User: The target is an HTH domain-containing protein from Chitinophaga: MTIDILYRLEHIDNLIRIKGTGTPDQLAHRLGMSRRSLFDYLNLMKEYGAPIKYCSHRQSYYYETEGRFMAMCTFKEEGEEINI
The starting antibody Fv is: VH: QVQLVESGGGVVRPGRSLRLSCAASGFTFSDDAMNWVRQAPGKGLEWVAYISNDGSFKYYRDSVKGRFTISRDDSKNTLYLQMNSLRTEDTAVYYCARLFAEDTPSGDIISLIDVWGLGTTVTVSS VL: DIVMTQSPLSLSVTPGEPASISCRSSQSLLLGGGTNSLDWYLQKPGHSPQLLIYLGSNRFSGVPDRFSGSGSGTEYTLKISRVEAEDVGVYYCMQDKSNPPTFGQGTKLEIK

A model of the two together, with the target as the first chain:
């Protein structure tokens, strides 16, 4: 489950960055999930600062400010700094 | 006032067809996905079919696949359910229901079934 | 399909007393972002269903604050702090985590 959420967040981020998500139903279908499950992932990304918007003319989600969403799990030894 | 009114129910023999209609008013019909949900006499609720707002995605419960077709005509603000090869187990009150989705002021995207129609009764008996 | 099981199937409550209805799912309804995809409906006698609670614990617009939803994962509860005569009817839980959406079998609430 945890690995699936990180993979899904990365996939959604890639599609939003290229403005290639499609409509909410199309994106949910592509990802093999319900529409409600998709919205919950999008809401999580928004909660952590992703400026996600939807353009009905373009039929895609997009970032209002260019950037990328980074979700990762790493082990850090005490005193080490995580390189991004 | 948001309102959904179903029609087209009736009494038919097994193997026959019926077409249900759901007239929508009080909202922009083309913005919202729609559902059919049914309720057999004395029984609970059972989801039947879904259609996306632009009509490009349609989903059915397994027991009605190939027999029922959901459709919409946005110019008439009307949702349809074409029911072919009807069986006695299809006997129910049929509701149309709006799947509402919006961005909230907090920035969350929510999706919920918020408005149900009045229902139309379908009876399939020999 | 996710099976939704309600208990009790029927309850009789004295006006002004609390009521509690349970809903259990065959799979977790926890969404990937941490919310619960469980909604509650009331069907009053002779009426179509109406939404009460969405996403586990959120009251829908116009729903009195005596209604509350709680729970997570596979176990959910609808509580009515003080039952009123207008609360009679059949209560349904519904999941919309996975297609198809599925409902519990219903809980009939009556006034004693």
């Amino acid at each position: 489950m945890t690995i699936d959420i990180l993979y899904r967040l990365e996939h959604i981020d890639n599609l939003i960055r290229i403005k290639g998500t499609g409509t909410p139903d199309q994106l949910a279908h592509r990802l093999g999930m319900s529409r409600r499950s998709l919205f919950d992932y999008l809401n999580l990304m928004k909660e952590y600062g992703a400026p996600i918007k939807y353009c009905s003319h373009r039929q895609s989600y997009y970032y209002e400010t260019e950037g990328r969403f980074m979700a990762m799990c790493t082990f850090k030894e005490e005193g080490e700094e995580i390189n991004i | 006032q948001v309102q959904l009114v179903e029609s087209g129910g009736g009494v038919v023999r097994p193997g026959r067809s019926l077409r249900l209609s759901c007239a929508a008013s009080g909202f922009t019909f083309s913005d919202d996905a729609m559902n059919w949900v049914r309720q057999a006499p004395g029984k609970g609720l059972e989801w039947v079919a879904y259609i996306s707002n632009d009509g490009s995605f349609k989903y059915y419960r397994d027991s009605v696949k190939g027999r029922f077709t959901i459709s919409r005509d946005d110019s008439k603000n009307t949702l349809y359910l074409q029911m072919n090869s009807l069986r006695t187990e299809d006997t129910a009150v049929y509701y149309c229901a709006r799947l509402f989705a919006e961005d909230t002021p907090s920035g969350d995207i929510i999706s919920l079934i918020d408005v149900w129609g009045l229902g139309t009764t379908v009876t399939v008996s020999s | 399909d996710i099976v939704m099981t309600q208990s009790p199937l029927s309850l009789s409550v004295t006006p002004g007393e609390p009521a509690s209805i349970s809903c259990r799912s065959s799979q977790s309804l926890l969404l990937g972002g941490g919310t619960n995809s469980l909604d509650w409906y009331l069907q009053k006698p002779g009426h179509s269903p109406q939404l009460l609670i969405y996403l586990g614990s959120n009251r829908f617009s116009g729903v009195p604050d005596r209604f509350s939803g709680s729970g997570s994962g596979t176990e959910y509860t609808l509580k009515i702090s003080r039952v009123e005569a207008e609360d009679v009817g059949v209560y349904y839980c519904m999941q919309d985590k996975s297609n198809p959406p599925t409902f519990g079998q219903g809980t009939k609430l009556e006034i004693k």
Where does it sit?

Model: Mostly on helices. Target Arg36 and Asp40 face the light chain, while Asp25, Arg35, Phe39 and Asn43 face the heavy chain. Numbering is sequential along each chain. All structures and binding effects here are a prediction model's presumably reasonable guesses, not measurements.

User: What does leucine in place of light-chain Lys97 do?

Model: The lysine hydrogen-bonds to target Ser34 through its backbone. The swap is predicted to be tolerated, without benefit, so the start remains the working design. Leucine keeps that bond and adds one to target Ser37, while a few other contacts shift. Backbone bonding probably makes the side chain less important.

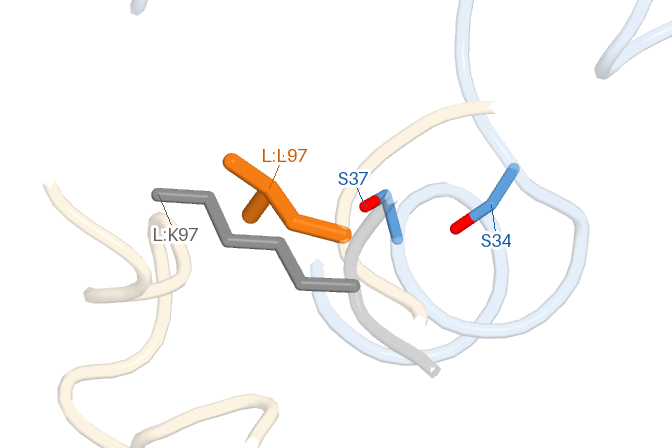
Leucine in place of light-chain Lys97, with the old side chain gray, the new one orange, and target Ser34 and Ser37 blue. Throughout, dashed lines are the polar contacts of just the one model drawn; a bond that most other predictions lack is treated as absent in the text.

User: And tyrosine in place of light-chain Leu31?

Model: Leu31 rests against target Arg36, Ser37 and Asp40. The calculation disfavors this mutant. No reliable pose emerges, but the ring may be too bulky here.

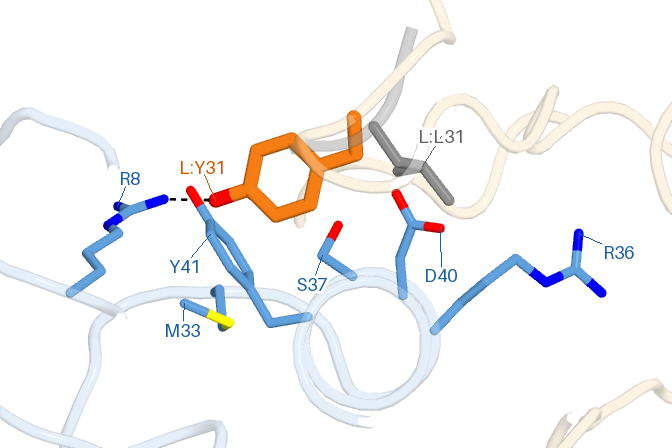
Tyrosine in place of light-chain Leu31, with target Arg36, Ser37 and Asp40.

User: What about asparagine in place of light-chain Asp96?

Model: Asp96 lies against target Arg36. The predicted effect is negative. The new contacts are uncertain, but asparagine is similar in size and uncharged, suggesting that negative charge beside the arginine matters.

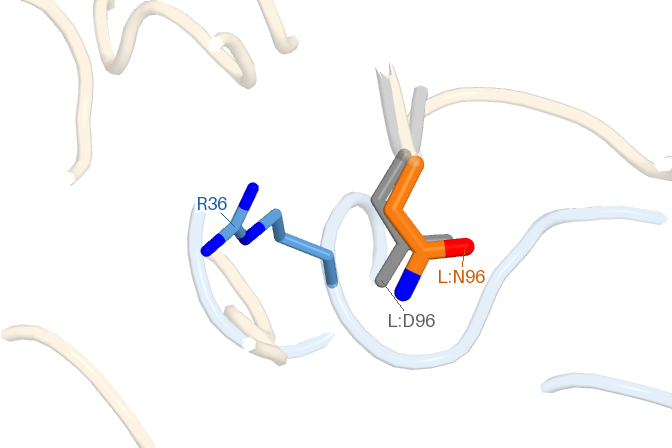
Asparagine in place of light-chain Asp96, overlaid on the earlier pose with target Arg36.

User: Tyrosine in place of light-chain Thr35?

Model: The threonine touches and hydrogen-bonds to target Asp40. This mutant is predicted to bind more weakly. Its placement is unclear, though tyrosine's hydroxyl may reach too far to keep that bond.

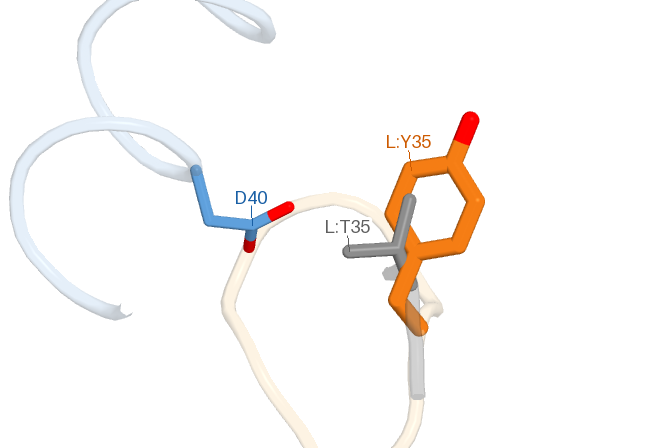
Tyrosine in place of light-chain Thr35, with target Asp40.

User: How does arginine in place of light-chain Ser37 fare?

Model: That serine hydrogen-bonds to target Arg36. The swap is predicted to be damaging. The geometry is unresolved, but a long, positive side chain would plausibly crowd and repel the target arginine.

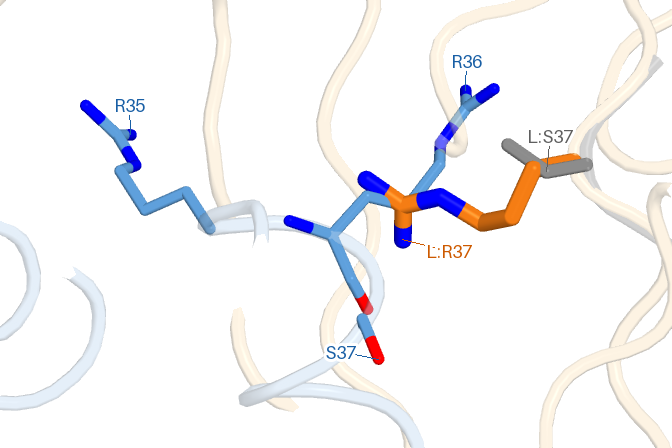
Arginine in place of light-chain Ser37, overlaid on the earlier pose with target Arg35, Arg36 and Ser37.

User: And valine in place of light-chain Gly32?

Model: The glycine only grazes target Ile5, Asp40, Tyr41 and Leu44. Valine is favored by the calculation and enters the working design. It nestles against those residues and forms a backbone hydrogen bond to Asp40, while light-chain Gly34 loses its own. Filling this largely hydrophobic patch probably explains the gain.

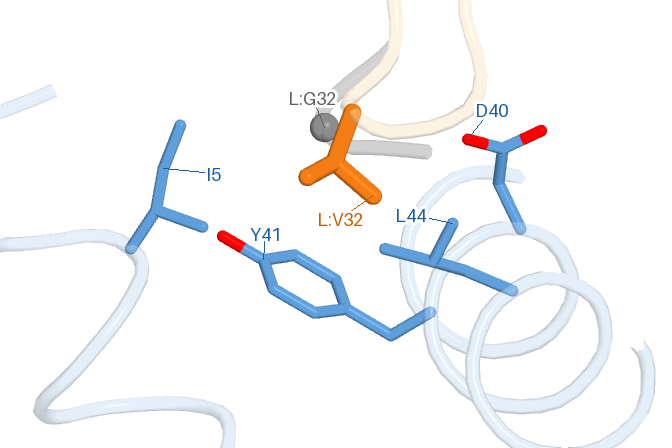
Valine in place of light-chain Gly32, with target Ile5, Asp40, Tyr41 and Leu44.

User: What about histidine in place of light-chain Leu31, together with lysine in place of light-chain Val32?

Model: Leu31 meets target Arg36, Ser37 and Asp40, and Val32 covers the patch just described. The predicted effect is strongly negative, leaving no trustworthy pose. Both swaps trade hydrophobic surface for polar groups, which may be costly to bury, but their shares cannot be separated.

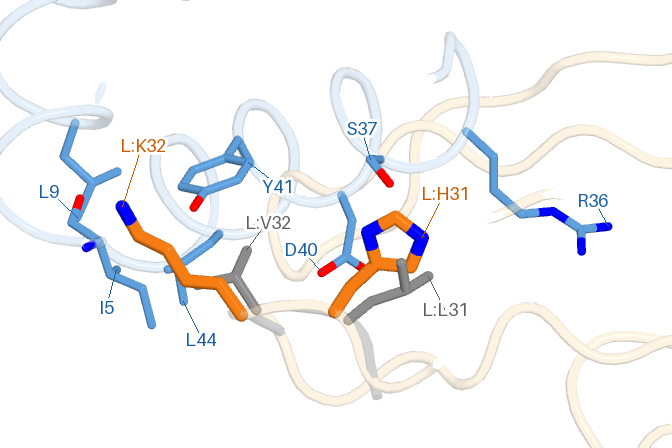
Histidine and lysine in place of light-chain Leu31 and Val32, overlaid on the earlier pose with target Ile5, Asp40, Tyr41 and Leu44.

User: Asparagine in place of heavy-chain Phe57, with leucine in place of heavy-chain Asp108?

Model: In the working design, Phe57 leans on target Asp25 and His29, and Asp108 on target Asn43. The pair is disfavored by the calculation. Without a dependable structure, the contacts cannot say why, or which swap is responsible.

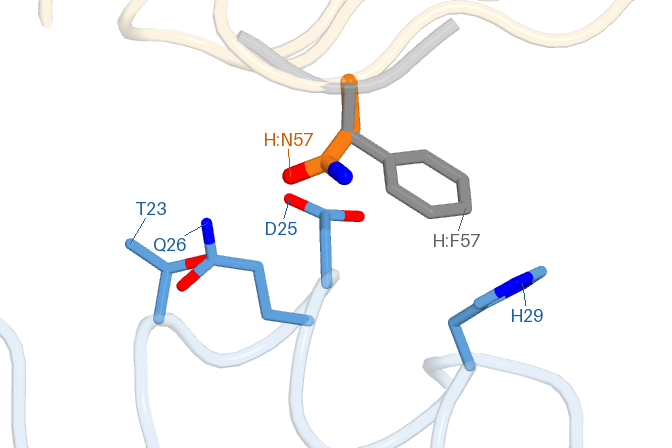
Asparagine in place of heavy-chain Phe57, with target Asp25, Gln26 and His29.

User: What happens with glutamate in place of light-chain Leu55?

Model: Leu55 flanks target Arg36. Weaker binding is predicted, despite the complementary charge. The pose is uncertain, but the arginine may need a nonpolar neighbor here, since it already has a salt bridge to light-chain Asp39.

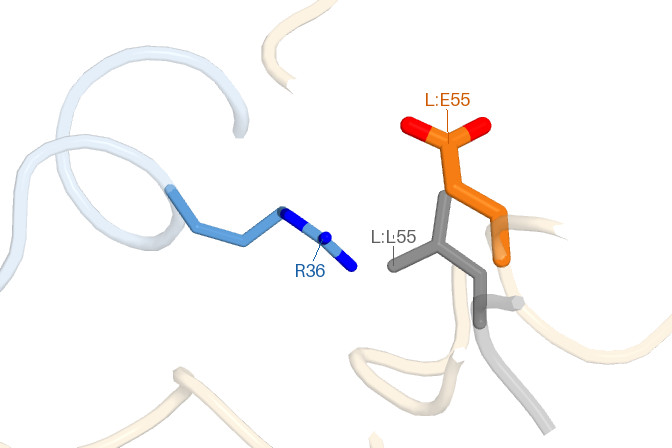
Glutamate in place of light-chain Leu55, with target Arg36.

User: And glutamate in place of light-chain Asp96, plus tyrosine in place of light-chain Asn99?

Model: Asp96 touches target Arg36 and now makes a backbone hydrogen bond to target Ser34, which Asn99 also contacts. Together the swaps are predicted to be damaging, and the antibody cannot be placed reliably. Both add bulk, so crowding is possible, though neither is tested alone.

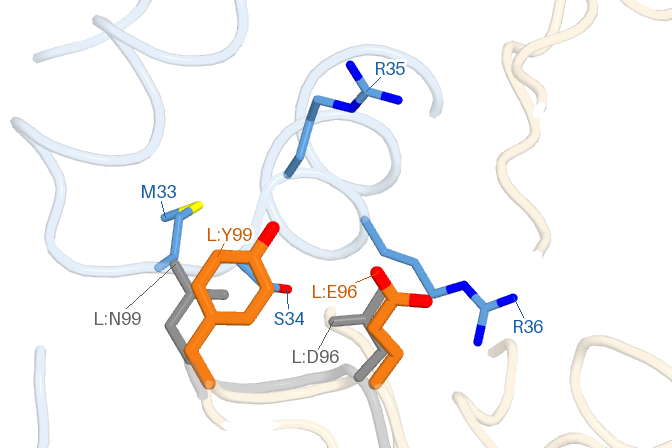
Glutamate and tyrosine in place of light-chain Asp96 and Asn99, with target Ser34 and Arg36.

User: Aspartate in place of heavy-chain Leu99?

Model: The leucine sits against target Arg35. This mutant is predicted to bind much more tightly and becomes the working design, keeping light-chain Val32. Aspartate makes a salt bridge and a backbone hydrogen bond with Arg35, which loses its bond to heavy-chain Tyr50. The charge pairing probably outweighs that loss.

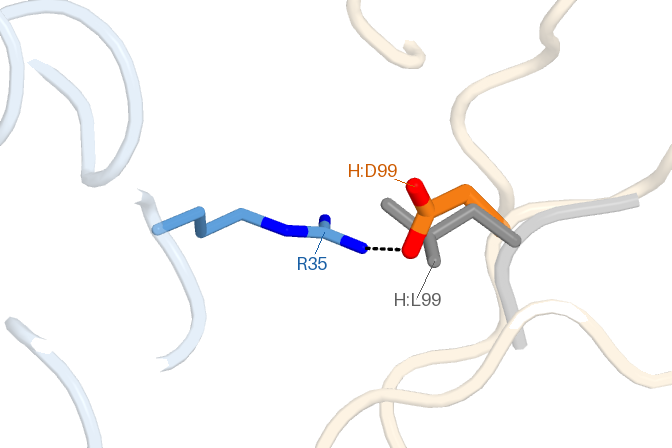
Aspartate in place of heavy-chain Leu99, with target Arg35.

User: What about arginine in place of heavy-chain Ser111?

Model: Ser111 touches target Phe39 and has a backbone hydrogen bond to target Arg36. The calculation strongly disfavors the swap. The antibody docks differently, with the new arginine close to Arg36, so repulsion between like charges is a likely cause.

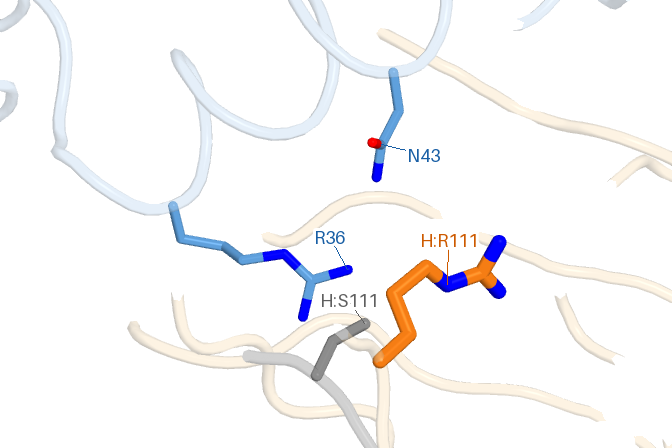
Arginine in place of heavy-chain Ser111, with target Arg36 and Asn43 and the old binder overlaid on the new pose.

User: Leucine in place of light-chain Asp96?

Model: This aspartate still contacts target Ser34 and Arg36. Leucine is predicted to be very damaging. No convincing pose results, but as with asparagine, removing the charge beside Arg36 may be the problem, here compounded by lost polarity.

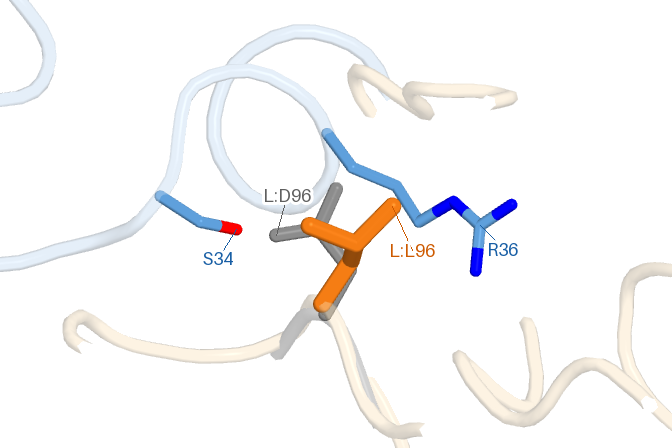
Leucine in place of light-chain Asp96, overlaid on the earlier pose with target Ser34 and Arg36.

User: How about histidine in place of heavy-chain Ser52?

Model: Ser52 abuts target Asp25. The predicted effect is large and negative. Histidine keeps that contact, hydrogen-bonds to Asp25 and reaches target Thr23, so the contacts do not explain the result. The position may simply suit a small residue.

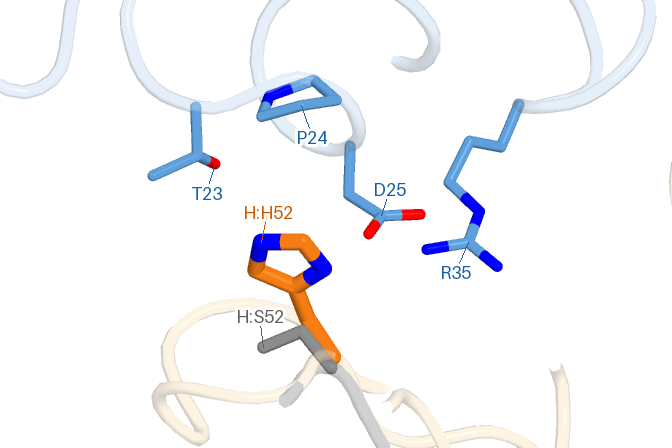
Histidine in place of heavy-chain Ser52, with target Thr23 and Asp25.

User: And lysine in place of heavy-chain Gly107?

Model: The glycine's backbone hydrogen-bonds to target Lys46. This mutant is predicted to bind more weakly. That bond survives, and changes elsewhere are mixed: heavy-chain Ile109 gains contact with target Leu42 and light-chain Thr35 bonds to target Asp40, while light-chain Lys97 loses a backbone bond to target Ser34. Positive charge near Lys46 could be the cost.

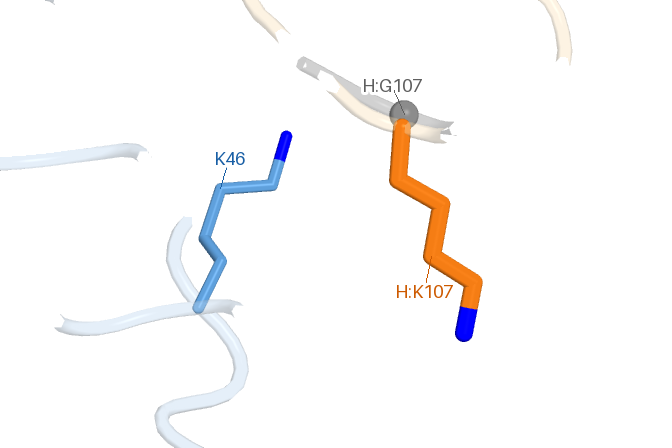
Lysine in place of heavy-chain Gly107, with target Lys46.

User: Valine in place of heavy-chain Phe57, with arginine in place of heavy-chain Asp108?

Model: Phe57 still meets target Asp25 and His29, and Asp108 target Asn43. The combination is predicted to be advantageous, and both swaps join the working design. Valine keeps the ring's partners and adds target Gln26, while arginine retains Asn43 and forms a salt bridge with target Asp40. Heavy-chain Ser56 and Tyr59 gain hydrogen bonds to target Gln26 and His29, respectively, though light-chain Lys97 loses its bond to the backbone of target Ser34. The new charge pair and a closer fit around valine may both help, but neither swap is isolated.

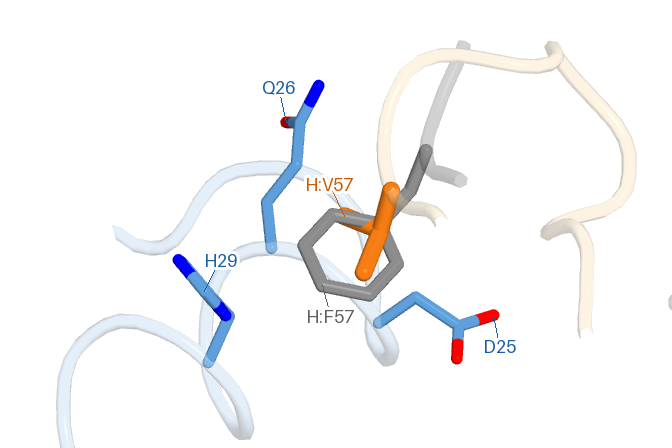
Valine in place of heavy-chain Phe57, with target Asp25, Gln26 and His29.

User: Which design comes out best overall?

Model: The one carrying light-chain Val32 and heavy-chain Val57, Asp99 and Arg108. It is strongly favored over the start, and its interface is modelled with confidence.
Its sequence is: VH: QVQLVESGGGVVRPGRSLRLSCAASGFTFSDDAMNWVRQAPGKGLEWVAYISNDGSVKYYRDSVKGRFTISRDDSKNTLYLQMNSLRTEDTAVYYCARDFAEDTPSGRIISLIDVWGLGTTVTVSS VL: DIVMTQSPLSLSVTPGEPASISCRSSQSLLLVGGTNSLDWYLQKPGHSPQLLIYLGSNRFSGVPDRFSGSGSGTEYTLKISRVEAEDVGVYYCMQDKSNPPTFGQGTKLEIK

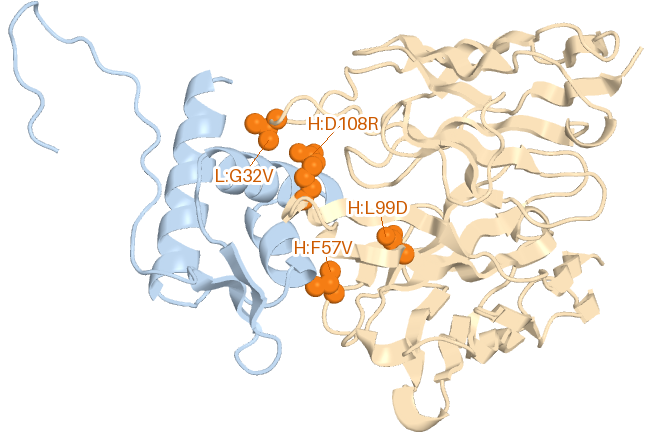
The final complex, with the target pale blue, the binder pale orange, and side chains that differ from the start as orange spheres.

User: What does this target want from a binder?

Model: The predictions favor opposite charges at particular spots: heavy-chain Asp99 at target Arg35, light-chain Asp39 and Asp96 around target Arg36, and heavy-chain Arg108 at target Asp40, the last assessed only alongside heavy-chain Val57.

They also favor aliphatic side chains: light-chain Val32 on target Ile5, Tyr41 and Leu44, light-chain Leu31 beside it, and light-chain Leu55 against target Arg36. Heavy-chain Ile109, never varied, covers target Phe39 and Leu42. Small residues are preferred at heavy-chain Ser52, Gly107 and Ser111 and light-chain Thr35 and Ser37.

The predictions argue against bulky replacements at those small positions, positive charge near target Arg36 or Lys46, and removing the acid at light-chain Asp96. They also caution against trading a nonpolar contact for an acid merely because an arginine is near: that exchange is favored at heavy-chain Leu99 but disfavored at light-chain Leu55.